# Editing a nanobody against a TfoX N-terminal domain protein

The target was a TfoX N-terminal domain-containing protein from Paenibacillaceae, possibly represented here by a single domain.

Target sequence: MSQHEQHYQEIGDHLSHTDSVVKGSMFGAKCLKINKKAFAMFYKEDMVFKLPVGNSADSLEGAATFEPSPGKQMKGWLRVPNAHAAQWDELSGAALQYVRSLTE

Starting nanobody: ELQLVESGGGLVQAGGSLTVSCAASGRTDNIVDMGWSRQAPGKERELVAGIEGGVDIFYADTVKGRFTISRDNAKNTLYLQMNSLKPEDTAMYYCAATRLITRTYAKEYWGQGTQVTVSG

Predicted complex (target, then binder):
């Protein structure tokens, strides 16, 4: 398990204890869920977050709309490179709050 | 264990329609997600359509308006109705489901696939 995957797993473990987050998979990608909805994923050493339009993470260098296949964007999902792993804890909390607000 | 078996694949002409099915059996309690992915020869598996949390339906952009996902909870069967089929829809179609194993962990299960071939 890589250092970045370890970081992802630690985020998931923490949120599972504090917020009833479930660790699982969504069609082959590791993901974190709240109220049966995914809010974060681990993809090719990066994290991907479900965030509202205009979120400040859009300006992070290398961050882009998640595109699991060429030309097939998943709108509303922002891929944040591991160069910004220091921001992943905060972004995970933001994504959790966002998705929880949509499901409550 | 949860088992998923796909059926209904076959050969169909471009512009035609086909429905594929996925029967879930064994441990079918606590399924939280179900969906369809597909894989064409030499390509990566791609998401086609899914039902998240038992209620939220999503589709890949390439199939929106042409494909309809549905589930019959009484039969534990997932369906994918495919209309206006194109040669690029040719692929092995796989059913997937996520089942909650513990309070904080959900495991993903896959079927063995059903082939859909669109000629034309």
């Amino acid at each position: 398990m890589s250092q970045h995957e370890q970081h992802y797993q630690e985020i998931g473990d923490h949120l599972s204890h504090t917020d009833s987050v479930v660790k699982g998979s969504m069609f082959g990608a590791k993901c974190l869920k709240i109220n049966k909805k995914a809010f974060a994923m681990f993809y090719k050493e990066d994290m991907v977050f479900k965030l509202p339009v205009g979120n400040s993470a859009d300006s992070l260098e290398g961050a882009a709309t998640f595109e699991p296949s060429p030309g097939k964007q998943m709108k509303g999902w922002l891929r944040v490179p591991n160069a910004h792993a220091a921001q992943w804890d905060e972004l995970s909390g933001a994504a959790l709050q966002y998705v929880r607000s949509l499901t409550e | 264990e949860l088992q998923l078996v796909e059926s209904g694949g076959g050969l169909v002409q471009a512009g035609g329609s086909l429905t594929v099915s996925c029967a879930a059996s064994g441990r079918t309690d606590n399924i939280v997600d179900m969906g369809w992915s597909r894989q064409a020869p030499g390509k990566e598996r791609e998401l086609v359509a899914g039902i998240e949390g038992g209620v939220d339906i999503f589709y890949a952009d390439t199939v929106k308006g042409r494909f309809t996902i549905s589930r019959d909870n009484a039969k534990n069967t997932l369906y994918l109705q495919m209309n206006s089929l194109k040669p690029e829809d040719t692929a092995m179609y796989y059913c997937a489901a996520t089942r909650l194993i513990t309070r904080t962990y959900a495991k993903e299960y896959w079927g063995q696939g059903t082939q859909v071939t669109v000629s034309g």

The site included the target's strand from Val22 to Met26, the loop carrying Phe27 and Gly28, and a group of lysines: Lys33, Lys36, Lys37 and Lys72. Both chains are numbered sequentially, so nanobody positions do not follow an antibody scheme.

All structures and effects on binding were computed rather than measured, and may be mistaken. Each mutant was built from and compared with the best design so far, called the incumbent.

## 1. F58V

The binder's Phe58, in CDR2, rested against target Phe27. When F58V was introduced into the starting design, predicted binding was essentially unchanged, and the incumbent stayed. The smaller valine made no consistent contact with the target, which suggested that the meeting of aromatic rings had contributed little.

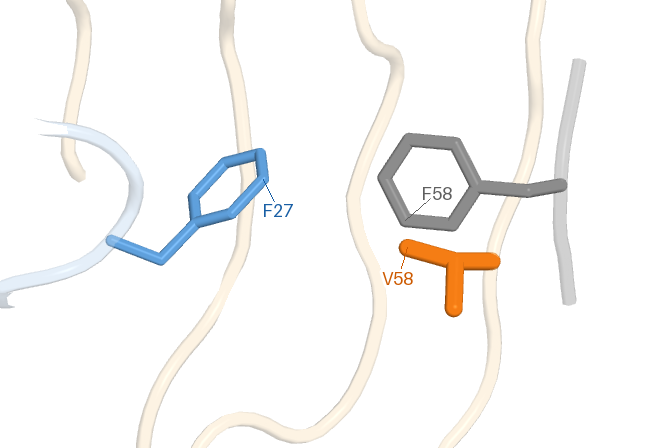
F58V beside target Phe27, with the old side chain in gray, the new one in orange and the target in blue. In every panel, a dashed line is a polar contact in that particular model; a bond that most other predictions lack is treated as absent in the text.

## 2. T98V

In the binder's CDR3, Thr98 hydrogen-bonded to the backbone of target Ser25. For the T98V mutant, predicted affinity declined sharply, and the edit was dropped. The complex could not be modelled reliably. Valine resembles threonine in shape but has a methyl in place of the hydroxyl, so that polar group probably mattered in the starting design.

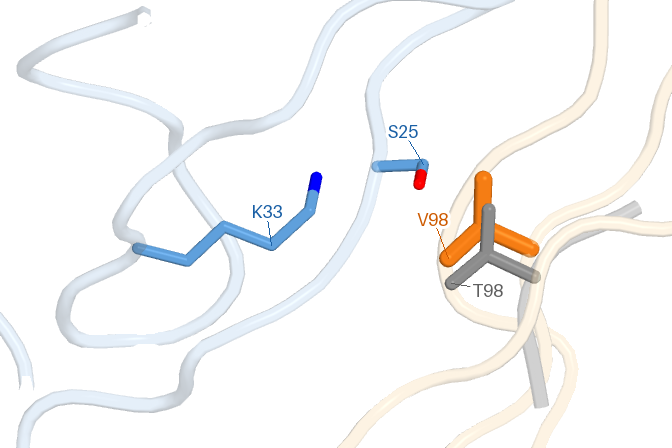
T98V with target Ser25 and Lys33.

## 3. A106M

Ala106, also in the binder's CDR3, shared a backbone hydrogen bond with target Lys23. The edit to methionine made the modelled hold on the target much tighter, and this mutant became the incumbent.

Met106 kept the backbone bond and reached target Val22, Gly24 and Lys33. Elsewhere, binder Val32 gained contact with target Lys36, and binder Asp33 and Glu108 with target Met26. The longer nonpolar side chain probably covered surface that alanine had left open. Binder Thr98 lost its hydrogen bond to target Ser25, so that bond appeared dispensable in this setting.

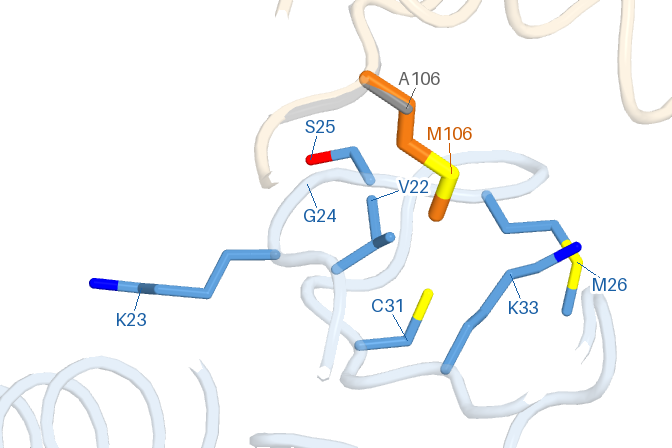
A106M with target Val22 through Met26, Cys31 and Lys33.

## 4. M106N

The binder's Met106, lying against target Val22, Gly24 and Lys33 and bonded to the Lys23 backbone, was changed to asparagine. The prediction was a severe impairment, so methionine stayed. No dependable binding geometry emerged. A short, polar amide is costly to remove from water and probably could not replace methionine's nonpolar contact.

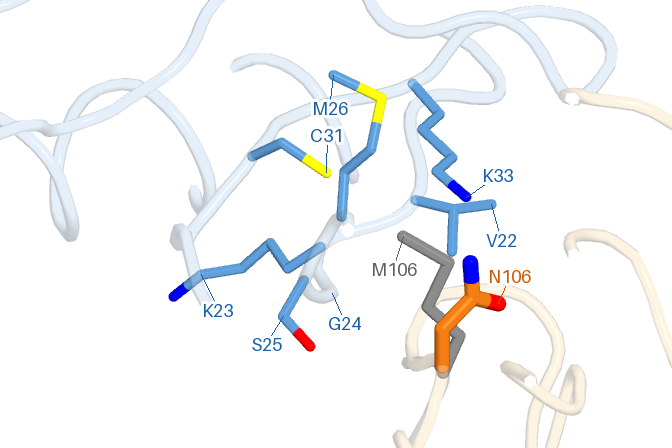
M106N with target Val22 through Met26, Cys31 and Lys33.

## 5. F58L, M106L and K107E

Binder Phe58 touched target Phe27, binder Met106 lay along target Val22 to Gly24 and Lys33, and Lys107 in CDR3 had no regular partner. When the three edits were introduced together, predicted binding improved, and all were carried forward in a new incumbent.

Leu58 only grazed target Phe27. Leu106 kept the contacts with target Val22 and Lys33 and the backbone bond to Lys23, but no longer met Gly24. Glu107 found no lasting partner, while binder Tyr105 gained contact with target Lys23. Leucine's lower flexibility at 106 may have helped, as may extra negative charge near a lysine-rich site, but no edit could be credited alone.

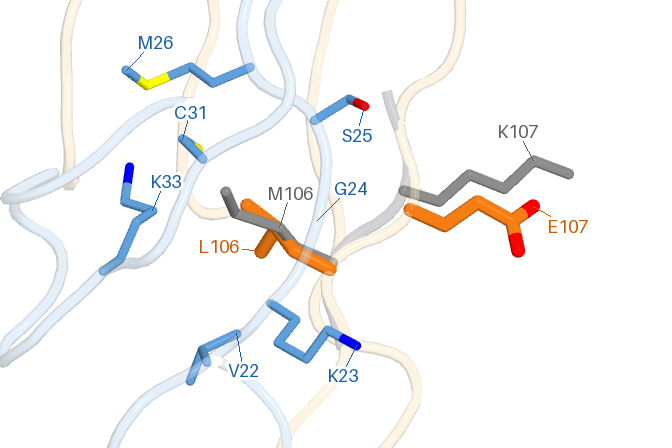
M106L and K107E with target Val22 through Met26, Cys31 and Lys33.

## 6. G50K, L106Y and E108R

Gly50 in CDR2 brushed target Phe27, and binder Leu106 met target Val22, Lys23 and Lys33. Glu108 in CDR3 lay along target Ser25 to Phe27 and hydrogen-bonded to the backbone of Phe27 and Gly28. For this mutant, computed affinity fell steeply, and the incumbent stood.

The nanobody adopted a different pose. Its Tyr106 touched target Leu51, Pro52 and Tyr98 and hydrogen-bonded with Asn55 and Gln97. Its Arg108 met target Ser101 and Leu102, and its Lys50 skimmed target Tyr98 and Leu102. Added bulk and positive charge together probably disfavored the original site.

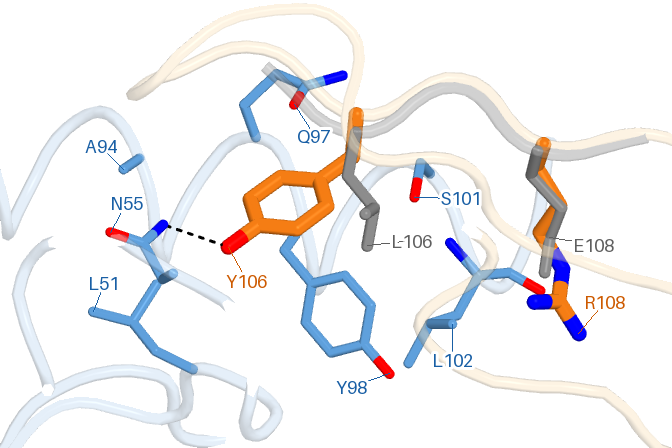
L106Y and E108R with target Leu51, Asn55, Gln97, Tyr98, Ser101 and Leu102, the incumbent overlaid on the mutant's pose.

## 7. L100Q, T102S and L106E

Within CDR3, Leu100 touched target Val22, Thr102 had no persistent contact, and Leu106 met target Val22, Lys23 and Lys33. These edits left the modelled hold much looser, and none was kept.

Gln100 still touched target Val22, and Ser102 remained unengaged. Glu106 kept leucine's contacts, reached target Gly24 and formed a salt bridge with target Lys33. However, binder Glu52 lost its own bridge to that lysine, and both it and binder Asp33 lost contact with target Met26. The new carboxylate may have competed with an existing one, although its effect was not isolated.

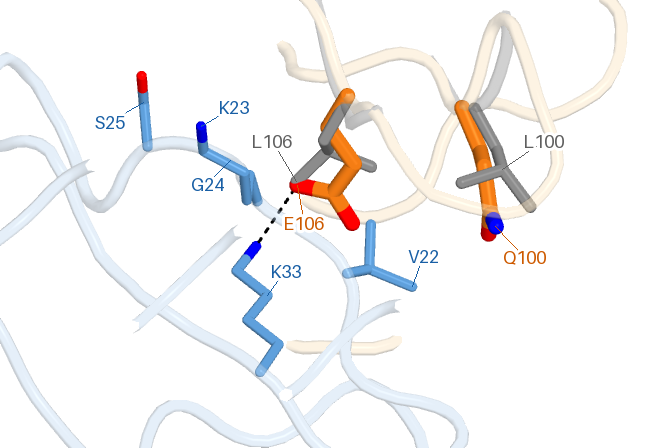
L106E and L100Q with target Val22 through Ser25 and Lys33.

## 8. D33G

The binder's Asp33, in CDR1, formed a salt bridge with target Lys33 and touched Met26 and Phe27. D33G was predicted to be a major impairment and was discarded. The model gave no trustworthy placement. Glycine removed the charge and the side-chain contacts and may also have loosened the loop; any of these could have contributed.

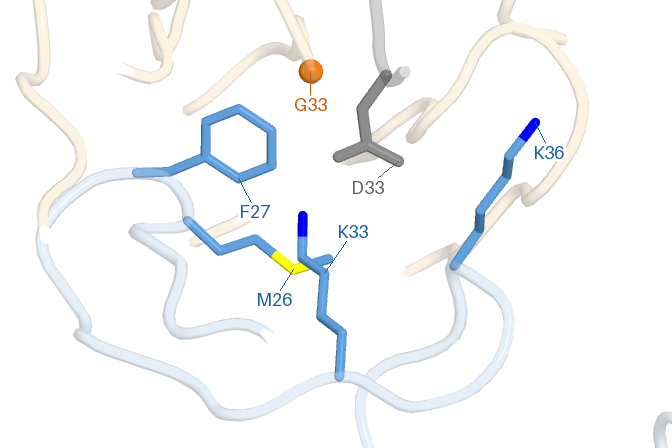
D33G with target Met26, Phe27, Lys33 and Lys36.

## 9. E52Q

Glu52 in CDR2 formed salt bridges with target Lys33 and Lys37, lay against Met26 and Lys37, and hydrogen-bonded to the Ala38 backbone. When E52Q was introduced, predicted binding was greatly weakened, so glutamate stayed. The mutant's position on the target was uncertain. Because glutamine is nearly the same size but neutral, charge was the likely missing ingredient.

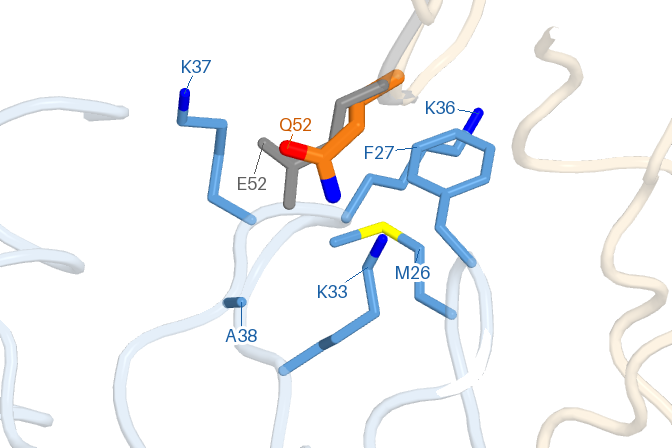
E52Q, overlaid on the incumbent's pose, with target Met26, Lys33, Lys37 and Ala38.

## 10. D33S, D56Q and E108L

Binder Asp33 paired with target Lys33, Asp56 in CDR2 paired with target Lys37, and binder Glu108 bonded to the backbone of target Phe27 and Gly28. For this mutant, expected affinity declined sharply, and the edits were set aside. There was no reliable complex to inspect. Removing three acids probably cost both attraction to the lysines and hydrogen bonding, though their shares could not be separated.

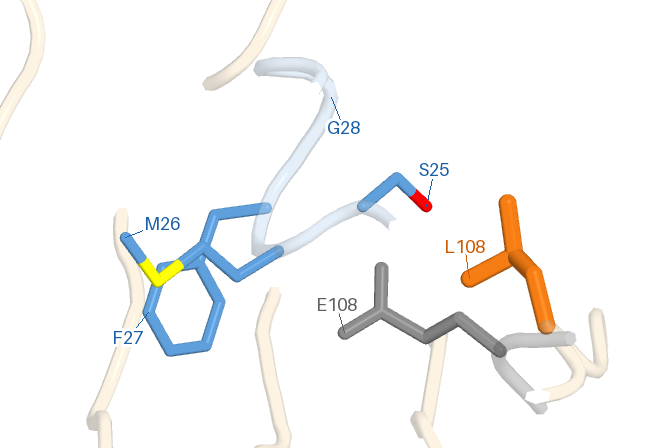
E108L with target Ser25 through Gly28.

## 11. V32D

Val32 in CDR1 leaned on target Lys36. Changing it to aspartate made the predicted hold far looser, and valine was retained. No well-defined pose resulted. An acid beside a lysine can look attractive, but lysine also has a long hydrocarbon stem, and valine may have suited that nonpolar surface better.

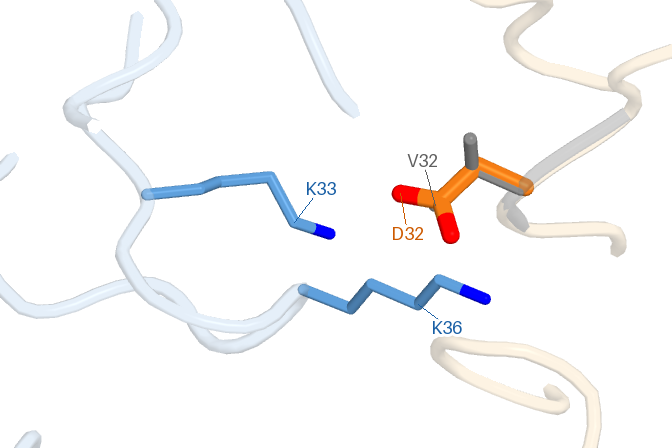
V32D, overlaid on the incumbent's pose, with target Lys33 and Lys36.

## 12. E52Y

Binder Glu52, which bridged target Lys33 and Lys37 and also met Met26 and Ala38, was replaced with tyrosine. The computed result was a large impairment, leaving the incumbent in place. The mutant could not be positioned with confidence. Tyrosine, like glutamine, lacks the negative charge that this position apparently needed, and its ring may have added crowding.

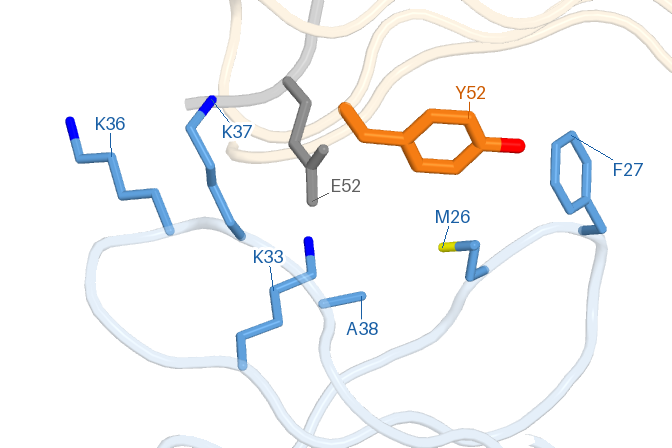
E52Y with target Met26, Lys33, Lys37 and Ala38.

## 13. T104I

Thr104 in CDR3 touched target Ser16 and shared a backbone hydrogen bond with target Lys23. When T104I was introduced, modelled binding was about the same, and the incumbent was kept. Ile104 preserved both interactions. A bond between backbones needs no side-chain hydroxyl, and isoleucine branches at the same carbon as threonine, which may explain the tolerance.

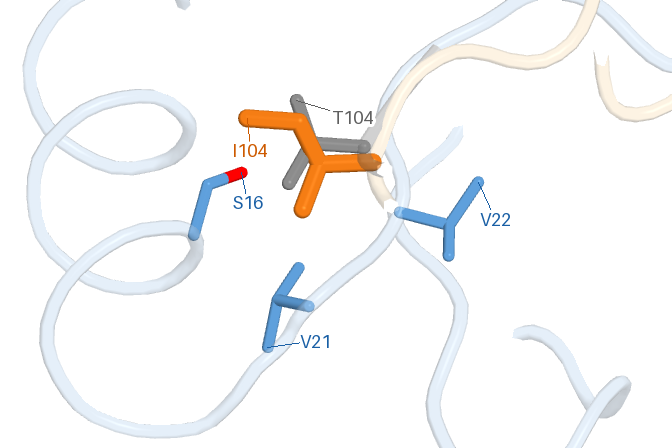
T104I with target Ser16, Val21 and Val22.

## 14. G53F

Gly53 in CDR2 made only glancing contact with target Lys36. For the G53F mutant, predicted affinity dropped heavily, and glycine stayed. Without a credible pose, contacts could not explain the result. The ring may have lacked room, or the loop may have needed glycine's flexibility to position neighboring Glu52.

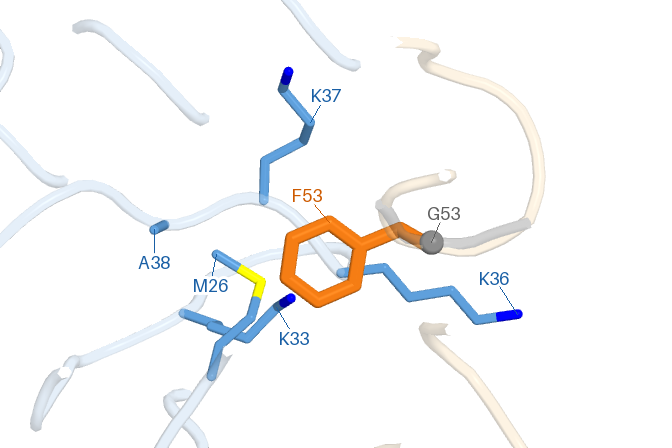
G53F, overlaid on the incumbent's pose, with target Met26, Lys33 and Lys36 through Ala38.

## 15. D56N

The binder's Asp56 lay against target Lys37 and formed a salt bridge with it. The edit to asparagine made the computed hold looser and was not kept. Asn56 scarcely reached the lysine, probably because the neutral amide could not sustain the ion pair. The penalty was smaller than for E52Q, suggesting a supporting role for this acid.

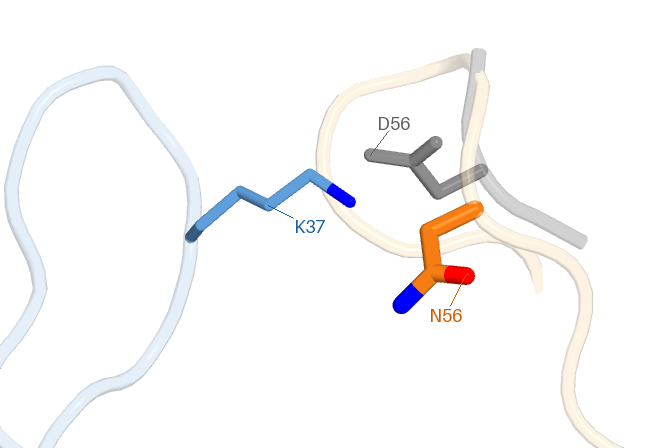
D56N with target Lys37.

## 16. T102S, L106E and E107K

Binder Thr102 and Glu107 had no stable target contacts, while Leu106 met target Val22, Lys23 and Lys33. Together the edits were a severe predicted impairment, and the incumbent remained.

Ser102 and Lys107 stayed unengaged. Glu106 retained leucine's contacts and again paired with target Lys33, while binder Glu52 lost its bridges to target Lys33 and Lys37, and binder Asp33 lost target Met26. The repetition supported competition between the glutamates, though both mutants carrying L106E also carried T102S and a further edit.

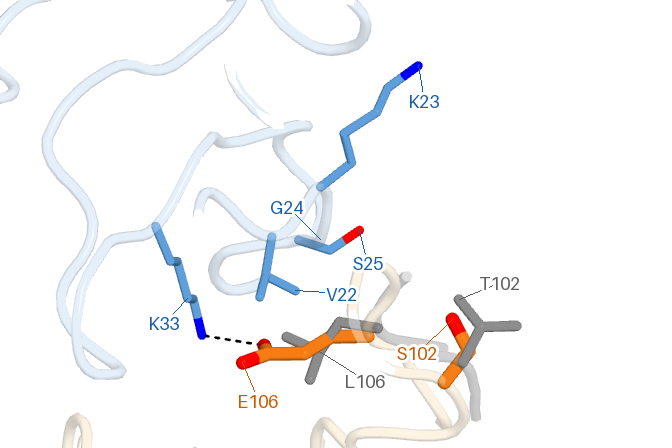
L106E and T102S with target Val22 through Ser25 and Lys33.

## 17. M34K, A96V and L106S

Met34 in CDR1 and Ala96 in CDR3 each lightly brushed target Phe27, and binder Leu106 met target Val22, Lys23 and Lys33. When these edits were introduced, predicted binding was much weaker, and they were dropped. No convincing arrangement emerged. Serine probably gave up nonpolar contact, while Lys34 or Val96 could have disturbed the nanobody's own packing; the causes could not be separated.

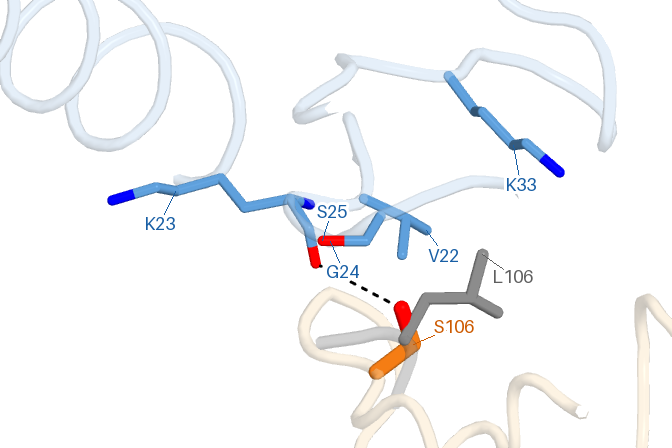
L106S with target Val22 through Ser25 and Lys33.

## The final design and what the target favored

The best design was mutant 5, which differed from the start by F58L, A106L and K107E. It was predicted to bind far better than the starting nanobody, with a confidently modelled interface.

Final sequence: ELQLVESGGGLVQAGGSLTVSCAASGRTDNIVDMGWSRQAPGKERELVAGIEGGVDILYADTVKGRFTISRDNAKNTLYLQMNSLKPEDTAMYYCAATRLITRTYLEEYWGQGTQVTVSG

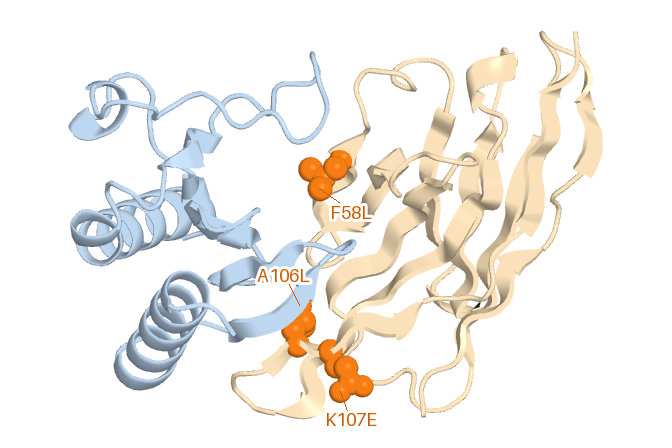
The final complex, with the target in pale blue, the binder in pale orange and side chains that differ from the start as orange spheres.

The predictions favored acids placed precisely against target Lys33 and Lys37: binder Asp33 and Glu52, supported by Asp56. Along the target's strand, they favored methionine or leucine at binder position 106, covering target Val22 and Lys33, while the backbone at binder positions 104 and 106 bonded to target Lys23. Binder Leu47, Glu108 and Trp110 met target Phe27, though none was tested alone. Binder Val32 and Gly53 were best left in place, as was Thr98 in the starting design, whereas position 58 tolerated valine and position 104 isoleucine.

The predictions argued against neutralizing the binder's interface acids, adding bulk at 53 or putting a polar side chain at 106. Even on this lysine-rich surface, they favored keeping the nonpolar contacts at 32 and 106 over trading them for more negative charge.